# Antibody recognition of an ATP synthase epsilon subunit

The target was the epsilon subunit of the F0F1 ATP synthase from Methylothermaceae, or possibly one domain of it. The binder was an antibody Fv, numbered here sequentially along each chain.

Target sequence: MNGKMVLHLQDATHTEQIDNVAAFWGRDGTGSFSLWPGHVRMMTSLEFGLARFRTGQDWEYLALPGALLYLIDNQIYLSTRRFIRDRNLDQISAVLETQLAKEEQQLRQIKQSLHKMEEEMFKRLWELGRKYRV

Starting design: VH: EVQLVESGGGLVKPGGSLKLSCAASGFTFSVFWMSWVRQTPEKRLEWVAMIDHLGRSTYYPDSVKGRFTISRDNAKNTLYLQMSSLRSEDTAMYYCARNEFGDYFLYWGQGTLVTVSA VL: DIQMTQSPASQSASLGESVTITCLASQTINHELAWYQQKPGKSPQLLIYAADILADGVPSRFSGSGSGTKFSFKISSLQAEDFVSYYCQQSYGIVTTFGGGTKLEIK

In silico complex, binder last:
Amino acid sequence: MNGKMVLHLQDATHTEQIDNVAAFWGRDGTGSFSLWPGHVRMMTSLEFGLARFRTGQDWEYLALPGALLYLIDNQIYLSTRRFIRDRNLDQISAVLETQLAKEEQQLRQIKQSLHKMEEEMFKRLWELGRKYRV
Amino acid sequence: EVQLVESGGGLVKPGGSLKLSCAASGFTFSVFWMSWVRQTPEKRLEWVAMIDHLGRSTYYPDSVKGRFTISRDNAKNTLYLQMSSLRSEDTAMYYCARNEFGDYFLYWGQGTLVTVSA
Amino acid sequence: DIQMTQSPASQSASLGESVTITCLASQTINHELAWYQQKPGKSPQLLIYAADILADGVPSRFSGSGSGTKFSFKISSLQAEDFVSYYCQQSYGIVTTFGGGTKLEIK
Repeated sequence: MNGKMVLHLQDATHTEQIDNVAAFWGRDGTGSFSLWPGHVRMMTSLEFGLARFRTGQDWEYLALPGALLYLIDNQIYLSTRRFIRDRNLDQISAVLETQLAKEEQQLRQIKQSLHKMEEEMFKRLWELGRKYRV
Repeated sequence: EVQLVESGGGLVKPGGSLKLSCAASGFTFSVFWMSWVRQTPEKRLEWVAMIDHLGRSTYYPDSVKGRFTISRDNAKNTLYLQMSSLRSEDTAMYYCARNEFGDYFLYWGQGTLVTVSA
Repeated sequence: DIQMTQSPASQSASLGESVTITCLASQTINHELAWYQQKPGKSPQLLIYAADILADGVPSRFSGSGSGTKFSFKISSLQAEDFVSYYCQQSYGIVTTFGGGTKLEIK
């Protein structure tokens, strides 16, 4: 039971299972953390950025726009909007900087536009409420 | 060929201020957390600041909290350390370092010397 | 904050011998310990991370072990360039801390 972990990656359209995970490193709102076999259950939110894991002696990296991570009984469940997986740190770092950061900027712009529409809708509802209260 | 080059060290009187810079090259600066680590004349190593890759979250030990401010400019690939209310115990070689996953430091600059003396 | 007690503060040894340096953490840090070498006038260089993983390009005569609170660093078959200073570092807590260092001197 304490030999290895299993990493379950899920995004909007795909699921991957990675066996024989010896360690996982990630970052959340409080900083950096690691997961090893026998780790107590936990749940956290991974930030936009990189994570990595080890299978045997090999390292692999994940580029994430953010993710929900849940660990129980050596099973790591990682749910995200999208993930990119690569063994080459320089390559995946460049991808994160250019591709995923642009996607996150576009999503923030949509959120800002929705917020402005909500404000205008709230103002209109307030105005309608005044008109019909009299 | 990762390079980190610190600058801005010098002699300053107690209570004074100084701003350090670290020019980064050879890697994608904007995806890594960065730290400042200092080494005292007694050769003790002390981490003094850390900043996330977006410049959003910063972290400090109690010894410098409130006096030091770490910041970054990802467009210029530059890390900064603003030091104020300097004390004699702040005398040290200040290193810029890249946080690896697990927050150990594979790459260090050569350091810049800060001397706080009356 | 997590205190790291590194011992010995200094150690004398001869070429070809083996030495062991110890770091004790004031609380469990699981596997989050690194070892550094520092030559005079240079910045620290990473040798070992995650307690026992050798950094790329580091000679196999260097090794690390331990977990929890007690960690060991060993140099087998000492060479002339090994007589410098060594530091441990824990990175389990948000506030990362270093051991006090060990200066290795040639007899």

The site spanned strands bearing aromatic and basic residues (Trp25, Arg27, Arg52, Trp59, Tyr61), loops containing Thr30, Trp36 and Glu47, and a helical stretch including Leu89, Ser93 and Glu97. All structures and binding effects described here were predicted by computation, and none was measured. Each variant was built on and compared with the reference, the best design up to that point.

## Heavy-chain F32Y and light-chain H31A

In the starting design, heavy-chain Phe32 rested against target Leu89, and light-chain His31 against target Trp36. Replacing both is expected to reduce affinity greatly. No reliable binding pose emerged, so the cause could only be inferred: alanine may have left Trp36 uncovered, or the tyrosine hydroxyl may have suited its nonpolar neighbor poorly.

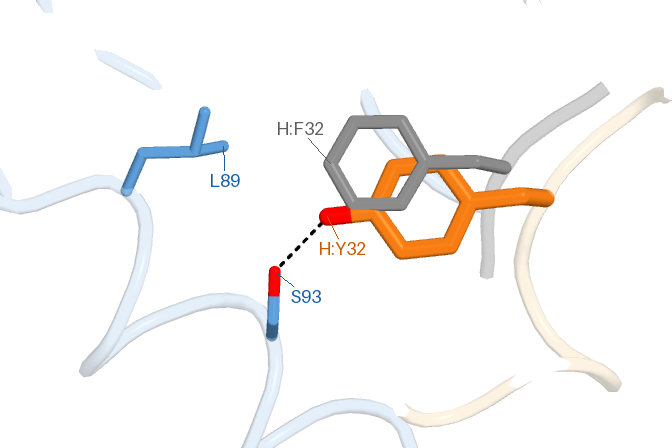
Heavy-chain F32Y near target Leu89 and Ser93, with the old side chain gray, the new one orange and target residues blue. Each close-up shows one of several predicted models, with close polar atoms joined by dashes; the discussion ignores those that don't recur across predictions.

## Heavy-chain F32Y and H53Q, light-chain H31P

The same two positions changed along with heavy-chain His53, which lay against target Phe48 and hydrogen-bonded to its backbone. This variant, too, is expected to reduce affinity greatly. Its placement was uncertain. Proline removed the ring facing target Trp36 and may also have distorted its own loop.

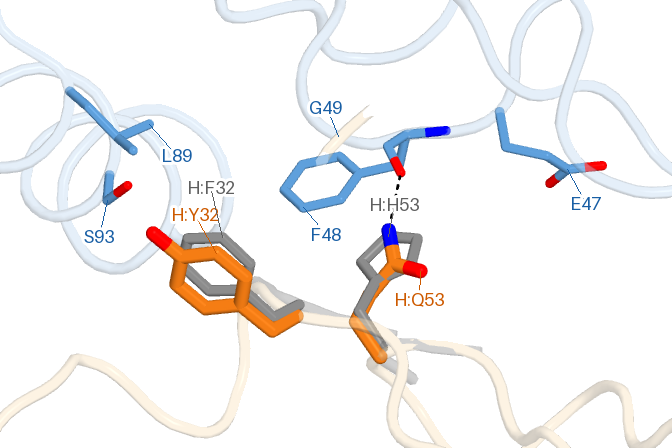
Heavy-chain H53Q and F32Y with target Glu47, Phe48, Leu89 and Ser93.

## Heavy-chain H53Y and F101H

Heavy-chain Phe101, in CDR-H3, sat among target Trp25, Leu50, Arg52 and Tyr61, while heavy-chain His53 met target Phe48. The two changes are expected to reduce affinity sharply, and the complex could not be modelled with confidence. A smaller, more polar histidine plausibly fitted the largely hydrophobic pocket less well than phenylalanine.

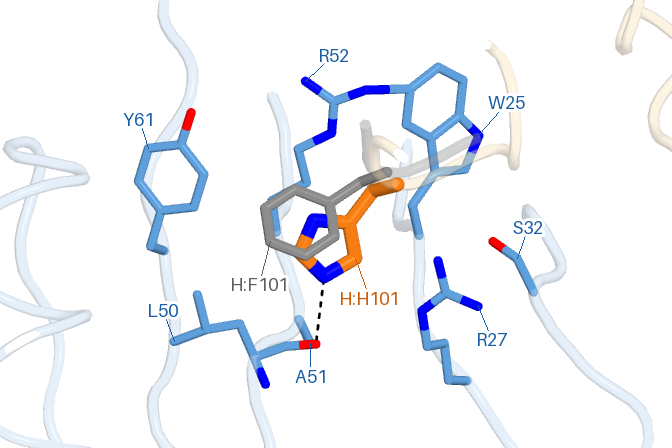
Heavy-chain F101H among target Trp25, Leu50, Arg52 and Tyr61.

## Heavy-chain Y59V and R98L

Heavy-chain Tyr59 hydrogen-bonded to the backbone of target Gly29 and leaned on Thr30, whereas heavy-chain Arg98 only grazed target Leu89. A large reduction in affinity is expected from this pair. No dependable pose was found. Valine could not supply the tyrosine's hydrogen bond, and losing the arginine may have unsettled the base of CDR-H3.

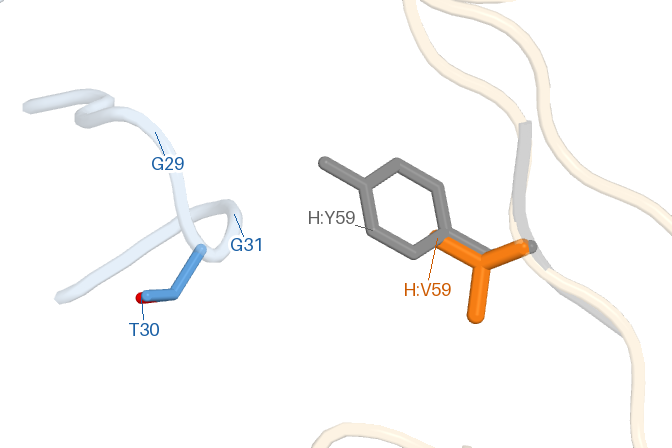
Heavy-chain Y59V, laid onto the reference pose, beside target Gly29, Thr30 and Gly31.

## Heavy-chain V31G and light-chain A50G

Heavy-chain Val31 nestled among target Leu50, Ser93, Leu96 and Glu97, and light-chain Ala50 touched target Trp36. Trimming both to glycine is expected to reduce affinity greatly. The binding mode became uncertain, perhaps because glycine both removed nonpolar surface and loosened the loops.

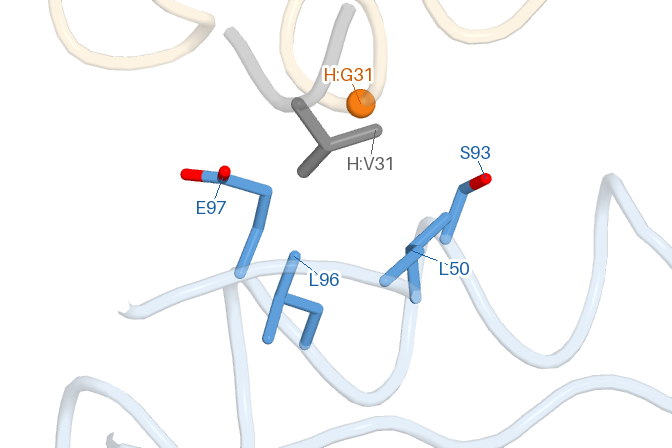
Heavy-chain V31G with target Leu50, Ser93, Leu96 and Glu97.

## Heavy-chain H53Y and F101L, light-chain Y49G

Light-chain Tyr49, a framework residue, lay against target Trp59 and hydrogen-bonded to it. It changed together with heavy-chain His53, beside target Phe48, and the pocket residue, heavy-chain Phe101. The combination is expected to reduce affinity severely and gave no trustworthy pose. Leucine may have lacked the flat surface the pocket suited, although either companion change could have contributed.

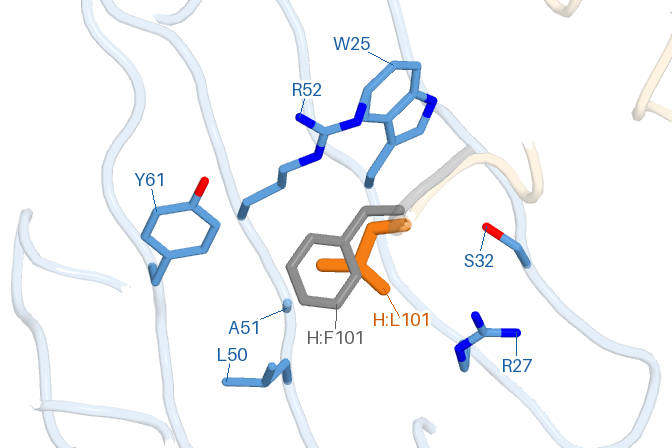
Heavy-chain F101L among target Trp25, Leu50, Arg52 and Tyr61.

## Heavy-chain R98W and G102V, light-chain I94Y

All three original residues made only glancing contact: heavy-chain Arg98 with target Leu89, heavy-chain Gly102 with target Trp25 and Ser32, and light-chain Ile94 with target Thr30. Enlarging them is expected to reduce affinity greatly. No clear pose was available to explain this, but CDR-H3 may have needed glycine's small size or backbone freedom.

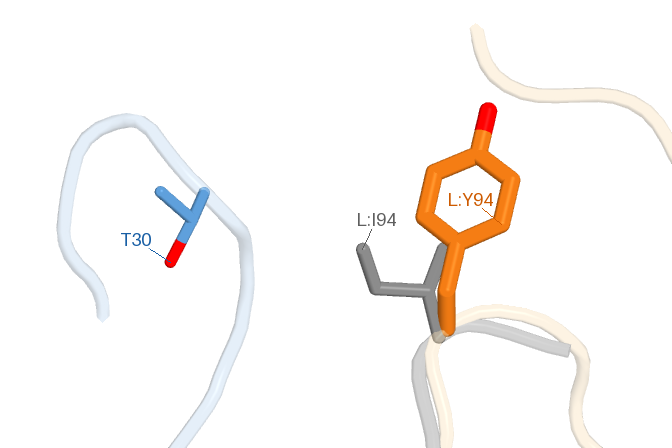
Light-chain I94Y beside target Thr30.

## Light-chain I94Y and V95P

In CDR-L3, Ile94 brushed target Thr30, and Val95 had no lasting contact. Affinity is expected to stay about the same, so the starting design remained the reference. The new tyrosine met target Gly31 and hydrogen-bonded to the Ser32 backbone, with no evident net benefit. Its tolerance here suggested that the heavy-chain changes had caused the preceding variant's loss.

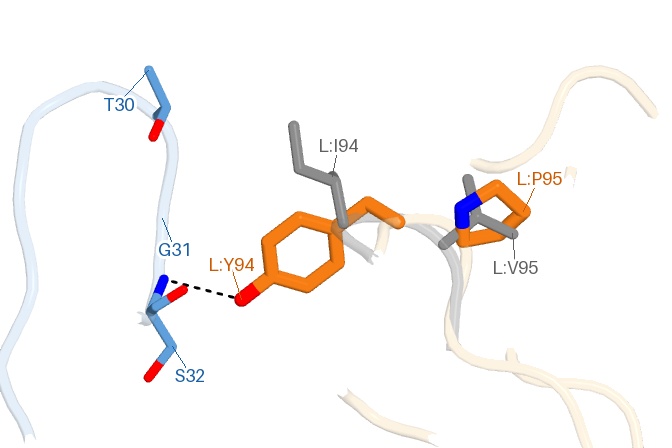
Light-chain I94Y and V95P with target Thr30, Gly31 and Ser32.

## Heavy-chain W33Y and light-chain I94N

Heavy-chain Trp33 covered target Arg27 and Gly31, and light-chain Ile94 skimmed target Thr30. These changes are expected to enhance affinity, and both were carried into a new reference.

Heavy-chain Tyr33 kept the contact with target Arg27 and added packing and a hydrogen bond with Glu47, which lost its salt bridge to heavy-chain Arg56. Light-chain Asn94 hydrogen-bonded to the target Thr30 backbone. Polar groups probably matched these target loops better, though neither change was tested alone.

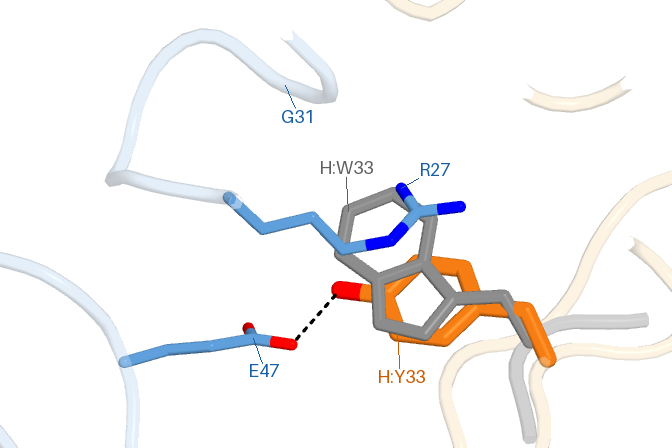
Heavy-chain W33Y with target Arg27, Gly31 and Glu47.

## Heavy-chain H53Q and light-chain Y49D

Heavy-chain His53 hydrogen-bonded to the target Phe48 backbone, and light-chain Tyr49 engaged target Trp59. Enhanced affinity is expected for this variant, which became the reference.

Heavy-chain Gln53 preserved the backbone bond, while light-chain Asp49 formed a salt bridge with target Arg52. Light-chain Ile53 gained contact with target Trp25 and Trp59, although some heavy-chain contacts lapsed, including the backbone bond from Phe101 to target Arg52. The new charge pair was a plausible source of the gain, but its effect was not isolated.

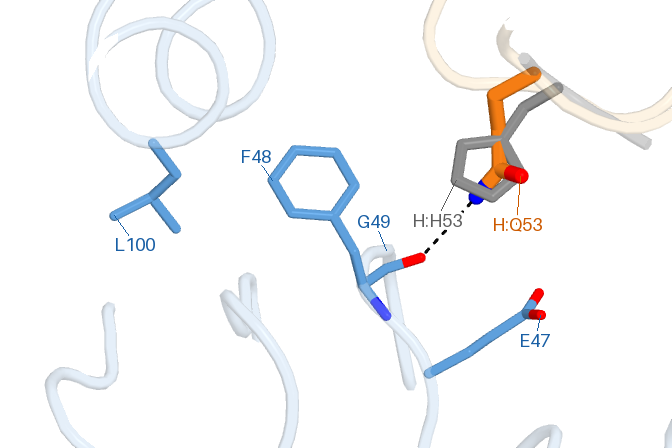
Heavy-chain H53Q with target Glu47, Phe48, Gly49 and Leu100.

## Heavy-chain R56L, light-chain H31L and E32D

Heavy-chain Arg56 now had no stable partner. Light-chain His31 lay on target Trp36, and light-chain Glu32 hydrogen-bonded to both the side chain and backbone of target Ser34. The three changes are expected to reduce affinity greatly.

Light-chain Leu31 still met target Trp36, and heavy-chain Leu56 grazed target Arg108, but the aspartate lost the backbone bond. Heavy-chain Phe101 also parted from target Trp25, and heavy-chain Gly102 lost a backbone bond to target Ser32. The shorter acid may have lacked the reach to hold this region together.

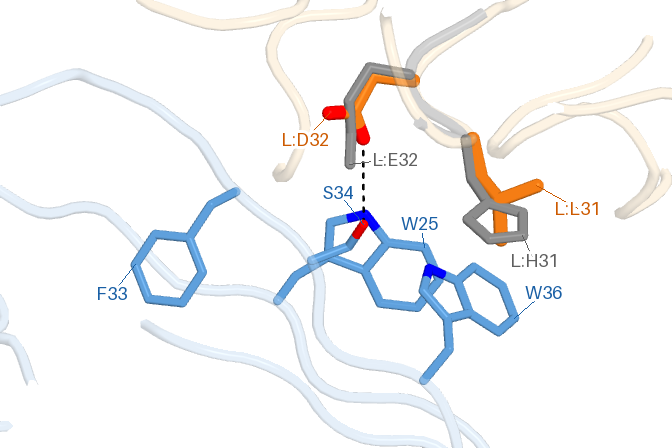
Light-chain E32D and H31L with target Trp25, Phe33, Ser34 and Trp36.

## Heavy-chain R98H and light-chain N94I

Heavy-chain Arg98 lightly touched target Leu89, and light-chain Asn94 bonded to the target Thr30 backbone. Introducing histidine and restoring isoleucine is expected to reduce affinity sharply. The histidine found no steady partner, and the isoleucine only brushed Thr30, although heavy-chain Asp103 gained contact with target Ser32. The lost hydrogen bond, a structural role for the arginine, or both could have been responsible.

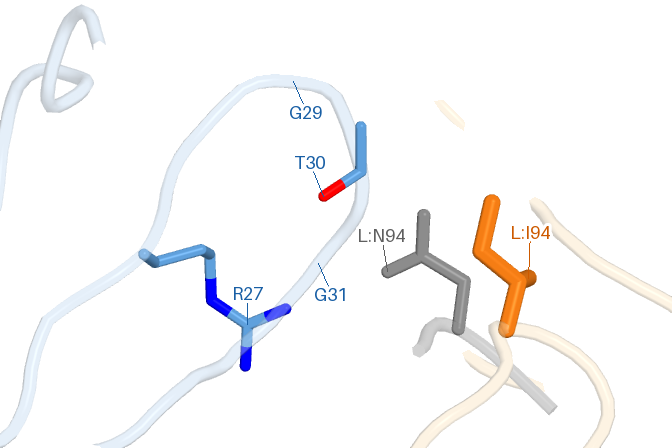
Light-chain N94I with target Arg27, Gly29, Thr30 and Gly31.

## Heavy-chain T28S and light-chain H31L

Heavy-chain Thr28 sat against target Ser93 and Glu97, and light-chain His31 against target Trp36. This pair is expected to reduce affinity. Both replacements kept those partners, and the serine even added a hydrogen bond to Glu97, so the contacts did not explain the result.

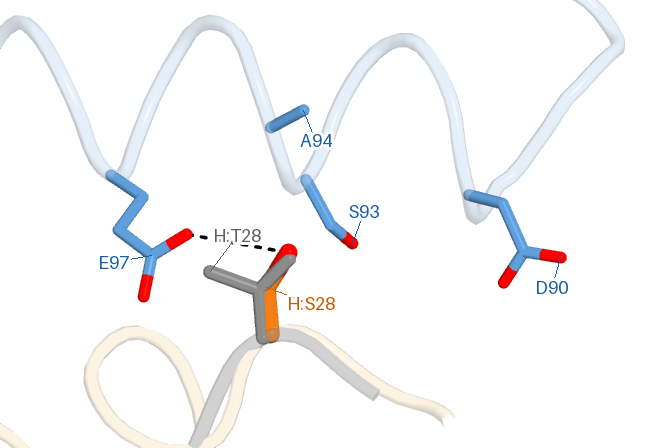
Heavy-chain T28S with target Asp90, Ser93, Ala94 and Glu97.

## Heavy-chain F101K and G102Y

In the reference, heavy-chain Phe101 contacted target Trp25, Leu50, Ala51, Arg52, Tyr61 and Leu89, and the heavy-chain Gly102 backbone bonded to target Ser32. Greatly reduced affinity is expected from replacing them. No convincing pose remained. Lysine would have brought positive charge into a hydrophobic pocket beside an arginine, and tyrosine probably crowded the loop.

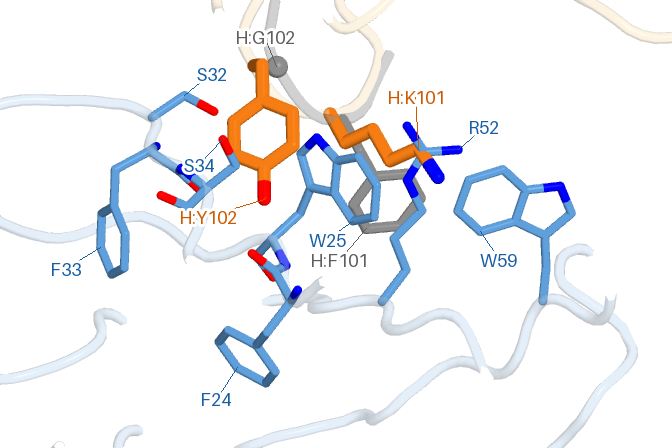
Heavy-chain F101K and G102Y, laid onto the reference pose, near target Trp25, Ser32, Arg52 and Trp59.

## Heavy-chain T28Y and light-chain A50V

Heavy-chain Thr28 faced target Ser93 and Glu97, while light-chain Ala50 fitted against target Trp25 and Trp36. The larger residues are expected to reduce affinity. Tyrosine added contact with target Ala94, but valine lost both tryptophans and scarcely reached target Ser34. The space that held a methyl group may have been too tight for a branched side chain.

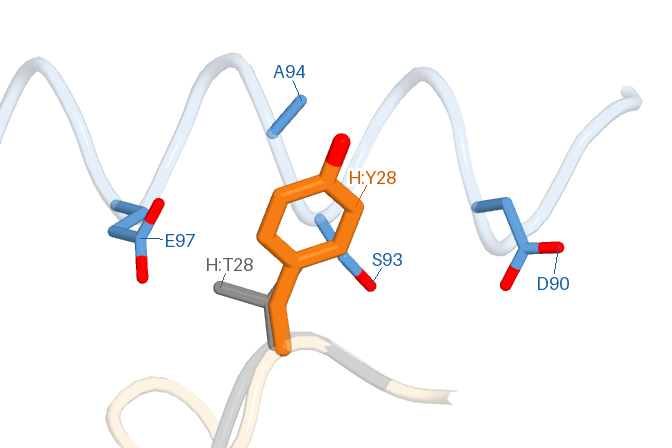
Heavy-chain T28Y with target Asp90, Ser93, Ala94 and Glu97.

## Heavy-chain Y104D, light-chain D52V and Y92R

None of these three residues made steady contact with the target in the reference. Changing them is expected to enhance affinity, and all three changes were kept.

Only light-chain Val52 gained a partner, target Trp36, and it plausibly extended the nonpolar cover of that ring. The backbone bond to target Ser32 passed from heavy-chain Gly102 to Phe101, and light-chain Asn94 lost its bond to target Thr30. Indirect effects of the two new charges could not be excluded.

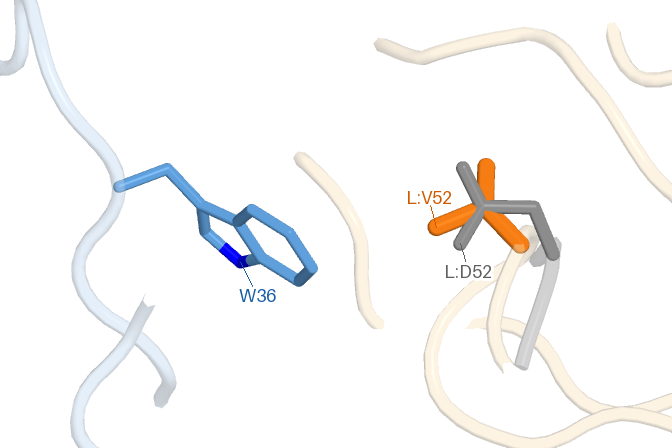
Light-chain D52V beside target Trp36.

## The final design and the target's preferences

The last variant was the best overall. Together, heavy-chain W33Y, H53Q and Y104D and light-chain Y49D, D52V, Y92R and I94N are expected to enhance affinity greatly over the start.

Final design: VH: EVQLVESGGGLVKPGGSLKLSCAASGFTFSVFYMSWVRQTPEKRLEWVAMIDQLGRSTYYPDSVKGRFTISRDNAKNTLYLQMSSLRSEDTAMYYCARNEFGDDFLYWGQGTLVTVSA VL: DIQMTQSPASQSASLGESVTITCLASQTINHELAWYQQKPGKSPQLLIDAAVILADGVPSRFSGSGSGTKFSFKISSLQAEDFVSYYCQQSRGNVTTFGGGTKLEIK

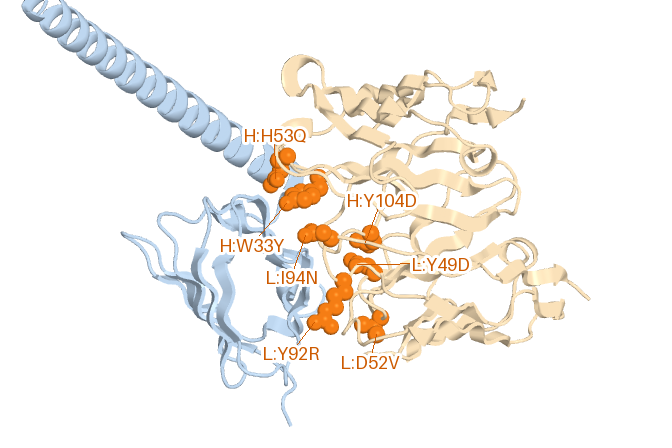
The final complex, with the target pale blue, the binder pale orange and side chains that differ from the start as orange spheres.

The predictions favored phenylalanine at heavy-chain 101, in the pocket around target Trp25, Leu50 and Tyr61, with glycine next to it. Heavy-chain Thr28, Ser30, Val31 and Phe32 lined the target's helical stretch. Target Trp36 was best covered by light-chain His31, a small Ala50, and aliphatic Val52 and Ile53.

Around this packing, the favored design set acids against target arginines: heavy-chain Asp103 against Arg27, and light-chain Asp49 against Arg52. Hydrogen bonds linked heavy-chain Tyr33 and Gln53 to target Glu47 and Phe48, and light-chain Glu32 and Asn94 to target Ser34 and Gly29.

The predictions argued against replacing heavy-chain Arg98, Phe101 or Gly102 or light-chain His31, shortening light-chain Glu32, enlarging light-chain Ala50, or cutting packing residues back to glycine. Because every variant combined changes, each single-position preference remained an inference.